# Nanobody variants against a MerR family regulator

The target is a MerR family transcriptional regulator from Cyclobacterium.

Target sequence: MNNLSEEHVSLEQFCRSCNIESTFVYSLAEQDLCEIIIIEEKTYVLQEDLALLERLSRLHYDMEINMEGLYAIAHLQEKIESLKEEVRSLSRKLDRHQ

Starting nanobody, numbered sequentially along the chain: ELQLVESGGGLVQAGGSLTVSCAASGFTVSMYVMGWSRQAPGKERELVAYITPRGKIVYEDTVKGRFTISRDNAKNTLYLQMNSLKPEDTAMYYCARFGPGSDPKDYWGQGTQVTVSG

Backbone model:
Amino acid sequence: MNNLSEEHVSLEQFCRSCNIESTFVYSLAEQDLCEIIIIEEKTYVLQEDLALLERLSRLHYDMEINMEGLYAIAHLQEKIESLKEEVRSLSRKLDRHQ
Amino acid sequence: ELQLVESGGGLVQAGGSLTVSCAASGFTVSMYVMGWSRQAPGKERELVAYITPRGKIVYEDTVKGRFTISRDNAKNTLYLQMNSLKPEDTAMYYCARFGPGSDPKDYWGQGTQVTVSG
């Protein structure tokens, strides 16, 4: 019997365990903030994305940040990480020349 | 106009290798969750592997390490390379496009038969 469960998780189970509305996760996916997988009318999320989903849900449910705010936060976080990597790269170059 | 056409199936000895292909038309393969399912006689169809638009790949446990899913965006084609084949891999292999939330319907091709003897 085949088992795919270790790398993806049922959206229904995840939402139930974390007290998250599944419609919220669909809205995140519509905005490209997460990826959902729909196979034979069942919806899954990747195991590697669970931490991200929990963080976004806390921002939304606990801090009342709407979808537009979540999108802006995600974009800014990506820009911050890009700039951090640029600084690390430039720092490595400077160290090699010194 | 949406079509999925599998090819490359055949008879192969246990331990051998085979690659099946799925030529897609009417949509862009890199924009959808694409995958391979298989159905052996008398058994339920089972998902073997899939690849997401962002390039994440998931395999069924018994094929992990032996099978490789890939796509060639220039040819709009999905592949499944199968190595170390076993008799229990014998099945009709179907290419699938899995629906997004806005259109959740799954689409399958006609299938290509893979038979592993020995």

Every structure and effect here comes from a model's prediction and assessment of the interface, not from measurement.

## Around CDR2 and CDR3

With the starting binder as our reference, we begin with Y50L/F98M. In CDR2, Tyr50 hydrogen-bonds to target His8 and rests against Ile37 and Ile39, while Phe98 in CDR3 also meets Ile39. This pair of mutations is predicted to disfavor binding. The variant cannot be placed reliably on the target. Aromatic rings may cover these isoleucines better, but we cannot separate the two effects.

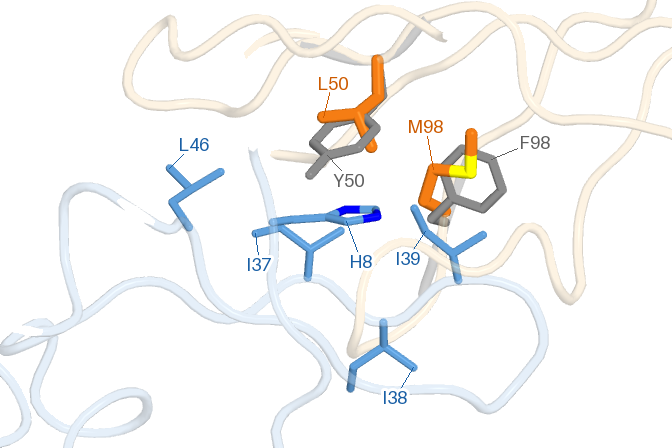
Y50L/F98M is overlaid on the reference pose, with old side chains gray, new ones orange, and target His8, Ile37, Ile38, Ile39 and Leu46 blue. Only one of the repeated predictions is pictured each time, with dashes for its possible hydrogen bonds; a bond that most other predictions lack is treated as absent in the text.

Next comes G99I, at a CDR3 glycine that only grazes target Ile38. The predicted consequence is weakened binding. No dependable pose emerges, so I can only suggest that the loop needs glycine's flexibility or lacks room for a branched side chain.

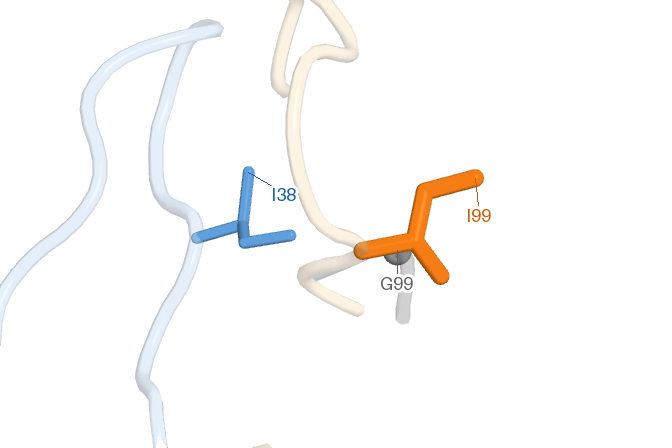
G99I is overlaid on the reference pose beside target Ile38.

In CDR2, Val58 lies against target Glu7, and its neighbor Tyr59 brushes target Leu4 and Glu7. If you make V58F/Y59P, predicted binding goes down. The new contacts are uncertain. Proline could distort the backbone, or phenylalanine could fit poorly.

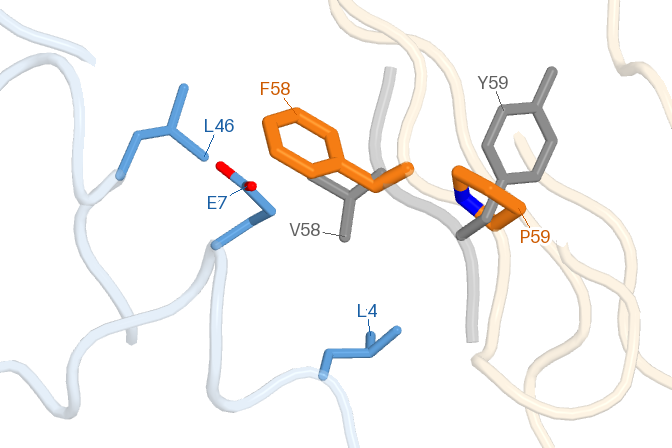
V58F/Y59P appears with target Leu4, Glu7 and Leu46.

Now consider V33W/R54K. Val33 in CDR1 touches target Ile37, while Arg54 in CDR2 forms salt bridges with target Glu35 and Asp49. Together, these mutations disfavor binding in the model, and the binder's placement becomes unclear. Tryptophan adds considerable bulk, and lysine keeps the charge with less reach, so either could contribute.

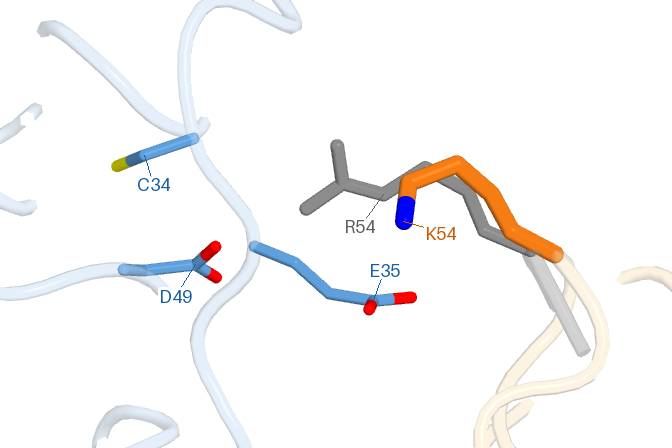
R54K is overlaid on the reference pose near target Cys34, Glu35 and Asp49.

D106L changes a CDR3 aspartate that hydrogen-bonds to the backbone of target Glu40. The computed consequence is weaker binding. We have no trustworthy pose, but leucine's side chain cannot accept a hydrogen bond, which is a plausible explanation.

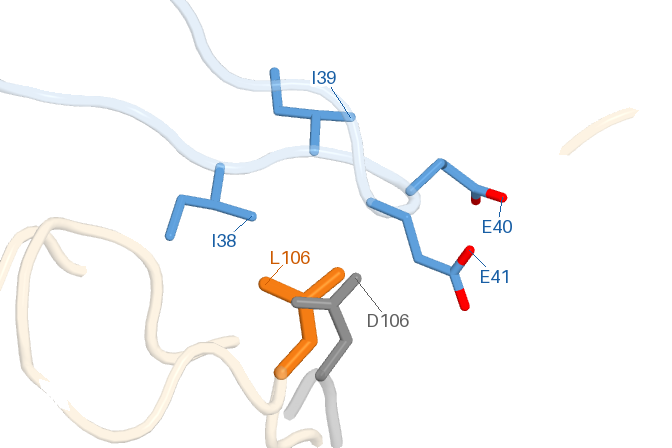
D106L is shown with target residues Ile38 through Glu41.

Also in CDR3, Phe98 leans on target Ile39, and the binder's Gly101 just reaches target Ile38. Make F98N/G101A, and expected binding falls. The model settles on no clear arrangement. A small polar side chain probably suits Ile39 poorly, although the alanine may matter too.

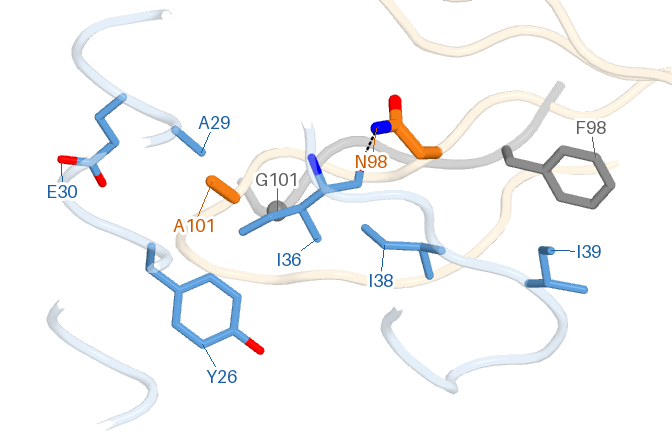
F98N/G101A appears with target Tyr26, Glu30, Ile36, Ile38 and Ile39.

P53S/R54L takes us back to CDR2, where Pro53 skims target Glu35 and Arg54 pairs with target Glu35 and Asp49. These mutations are predicted to work against binding, again leaving the pose unresolved. Lost charge or a looser loop could be responsible. Our reference is still the starting binder.

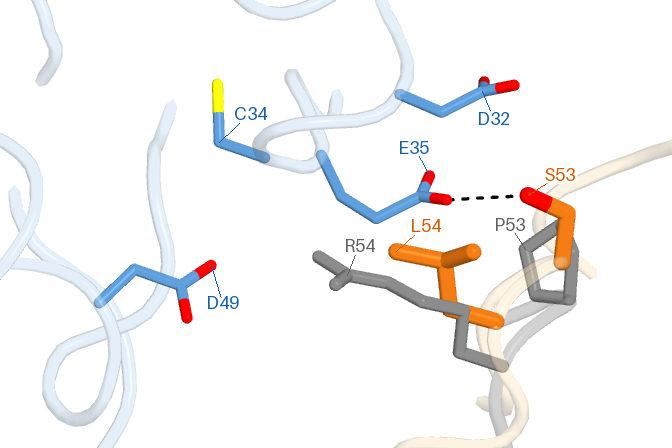
P53S/R54L is shown with target Asp32, Cys34, Glu35 and Asp49.

## The acidic patch and its neighboring strand

Take K56R. Lys56 in CDR2 lies against target Leu46 and Glu48 and forms a salt bridge with the latter. The predicted consequence is greatly strengthened binding, and this variant becomes the reference.

Arg56 keeps the Leu46 contact and the Glu48 bridge, and adds salt bridges to target Glu35 and Asp49. Its broad guanidinium group can donate hydrogen bonds in several directions, which probably suits this cluster of carboxylates. Elsewhere, the binder's Arg54 gains a bridge to target Asp32, while its Val58 and Asp61 settle against target Leu4 and Asn3, respectively.

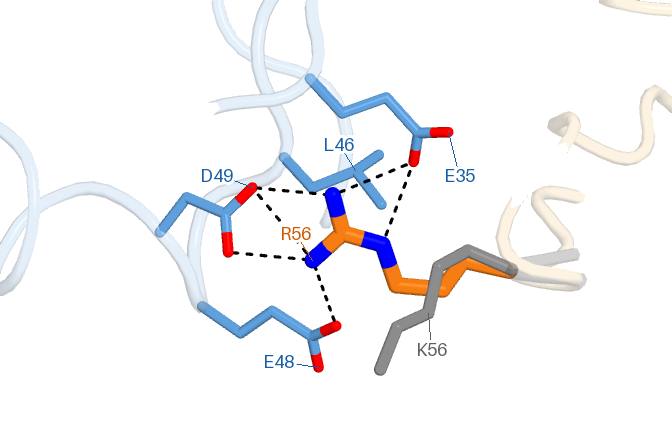
K56R appears with target Glu35, Leu46, Glu48 and Asp49.

The binder's Arg54 now engages both the side chain and backbone of target Asp32 and lies along Cys34 and Glu35. Its Phe98 still covers target Ile39. If you make R54L/F98L, modelled binding drops sharply.

Leu54 touches target Asp32 and Glu35 and keeps a backbone hydrogen bond to Glu35, but the polar links to Asp32 disappear. Leu98 exchanges the Ile39 contact for a backbone hydrogen bond with target Ile38. The binder's Tyr50, Thr52 and Asp106 lose contacts too. Both charge pairing and packing seem to suffer, in proportions this variant cannot tell us.

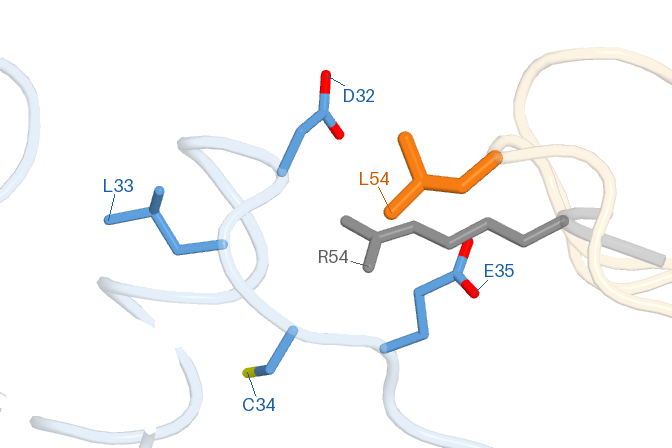
R54L is shown beside target residues Asp32 through Glu35.

What about T52K? Thr52 in CDR2 hydrogen-bonds to target Glu35 and nestles against Glu35 and Ile37. This mutation strongly disfavors predicted binding, and no reliable complex emerges. Despite the acids nearby, lysine is probably too long for a site that accommodates a short hydroxyl-bearing side chain.

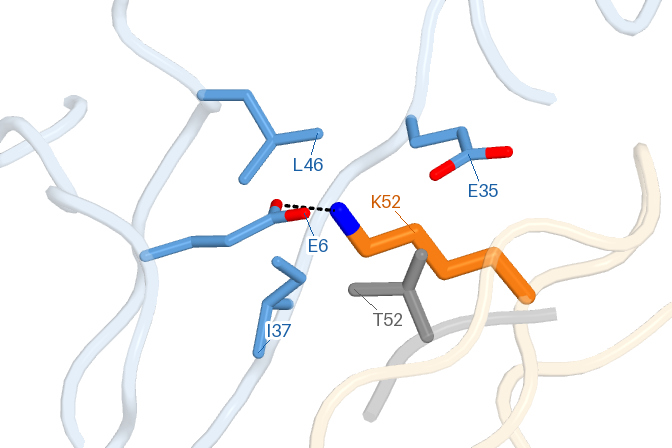
T52K appears with target Glu6, Glu35, Ile37 and Leu46.

Now we take F98L alone, replacing the ring that rests on target Ile39. The computed consequence is much weaker binding. Leu98 again makes a backbone hydrogen bond with target Ile38 and leaves Ile39. The binder's Tyr50 also loses Ile39, and its Thr52 loses target Ile37. Arg54 on the binder gives up the backbone of target Asp32 while gaining a bridge to Glu78. I infer that the ring supports the surrounding packing as well as its own.

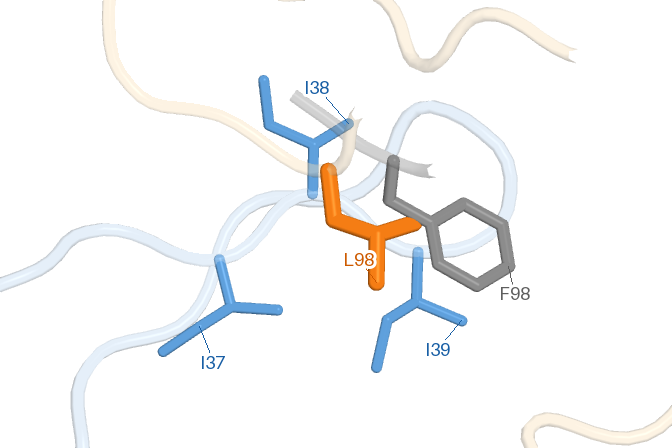
F98L is shown with target Ile37, Ile38 and Ile39.

Return to the binder's Arg56, which bridges target Glu35, Glu48 and Asp49 and touches Leu46. If you make R56N, predicted binding goes down steeply. Asn56 retains Leu46 and hydrogen-bonds to Glu35, but forms no salt bridges. Alongside the lysine comparison, this suggests that both charge and reach matter here. The reference keeps arginine.

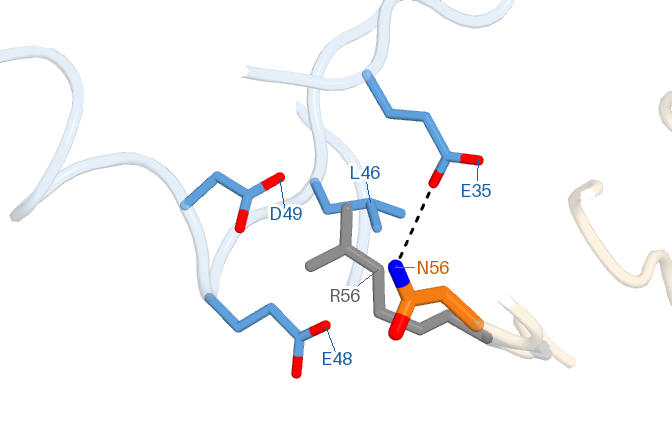
R56N appears with target Glu35, Leu46, Glu48 and Asp49.

## The end of CDR2 and the CDR3 loop

I57L/G101I changes two residues on the margins: Ile57 in CDR2 hardly meets target Glu7, and Gly101 in CDR3 grazes target Ile38. The pair is predicted to favor binding, and both mutations join the reference. Leu57 remains peripheral, whereas Ile101 fits against target Tyr26, Ile36 and Ile38. Covering that hydrophobic surface is a likely benefit, although this variant alone cannot assign the credit.

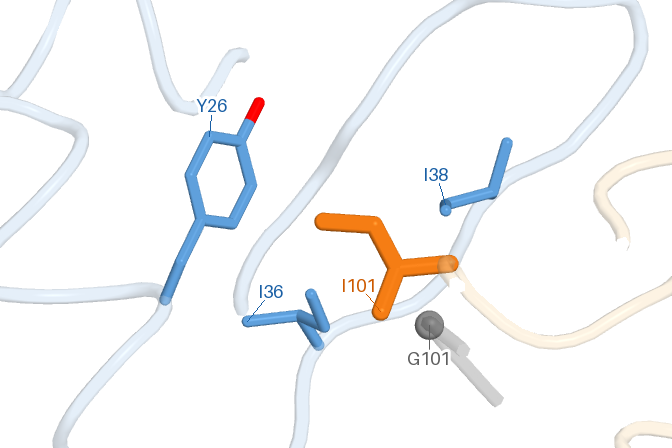
G101I is shown with target Tyr26, Ile36 and Ile38.

L57I reverses one of those mutations, at the leucine that lightly brushes target Glu7. The predicted consequence is essentially preserved binding. Ile57 makes equally little contact, so the preceding gain appears to belong to G101I. The reference stays as it is, with Leu57.

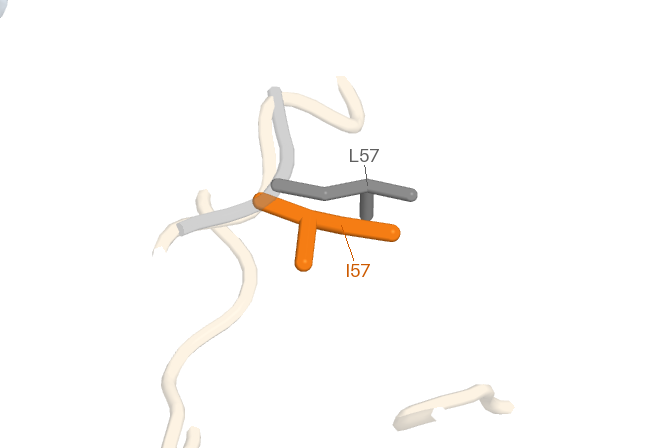
L57I is shown with no target residue near enough to draw.

Next, F98A trims the side chain lying on target Ile39 to a methyl group. Make this mutation, and expected binding falls a long way. Ala98 scarcely reaches target Ile38 and Ile39, and the binder's Val58 loses its contact with target Glu7. As with leucine, a smaller nonpolar group seems unable to replace the ring, so Phe98 stays.

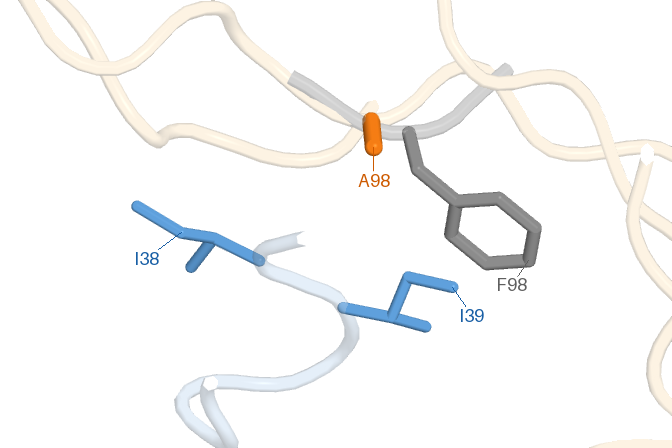
F98A appears beside target Ile38 and Ile39.

Now consider V58M/P100E. Val58 in CDR2 rests on target Glu7, while Pro100 in CDR3 only skims target Ile38. These mutations favor binding in the model, and the variant becomes the reference.

Met58 still meets target Glu7, and Glu100 remains marginal, so their own contacts do not explain the gain. Around them, the binder's Gly99 gains a backbone hydrogen bond with target Ile38, its Ile101 reaches target Glu30, and its Pro104 meets target Glu41. Meanwhile, its Val33 leaves target Ile37, and framework Leu47 leaves target Leu4 and Ile39. Removing proline may let CDR3 settle differently, but neither mutation is tested alone.

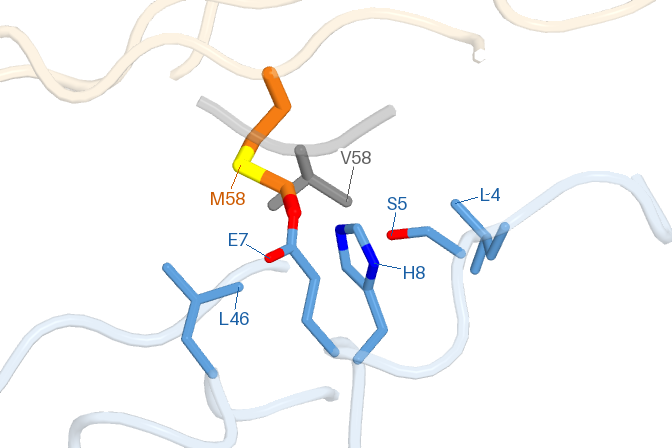
V58M is shown with target Leu4, Ser5, Glu7, His8 and Leu46.

## The interface as a whole

The best variant overall carries K56R/I57L/V58M/P100E/G101I. It is predicted to bind far better than the starting nanobody, with a confidently modelled interface.

Its sequence is: ELQLVESGGGLVQAGGSLTVSCAASGFTVSMYVMGWSRQAPGKERELVAYITPRGRLMYEDTVKGRFTISRDNAKNTLYLQMNSLKPEDTAMYYCARFGEISDPKDYWGQGTQVTVSG

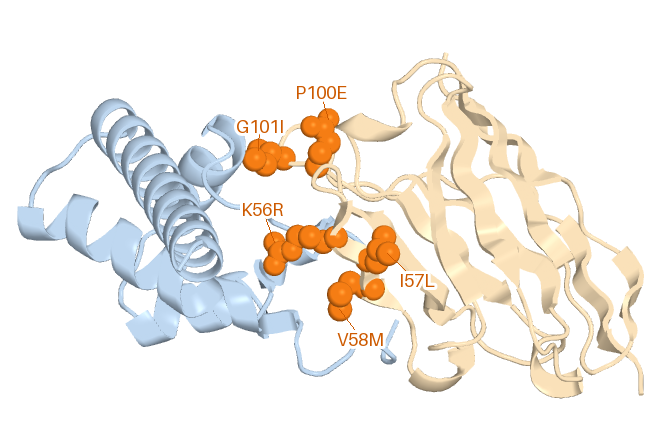
The final complex shows the target in pale blue and the binder in pale orange, with side chains that differ from the start as orange spheres.

So what does this target want? In CDR2, the predictions favor arginine at 56, facing target Glu35, Glu48 and Asp49, over either lysine or asparagine. They also favor a compact threonine at 52 over lysine, so adding positive charge is not enough by itself. The binder's Tyr50, on target His8, Ile37 and Ile39, and its Arg54, on target Asp32, look worth keeping, although each is changed only alongside another mutation.

In CDR3, the predictions favor phenylalanine at 98 against target Ile39, and a hydrophobic isoleucine at 101 against target Tyr26 and Ile36. Glycine at 99 and aspartate at 106 supply hydrogen bonds to the target's backbone. Methionine at 58 and glutamate at 100 are supported only as a pair, while position 57 accepts leucine or isoleucine. The predictions advise against shrinking the side chain at 98, adding bulk at 99, or replacing the hydrogen-bond acceptor at 106 with a nonpolar group.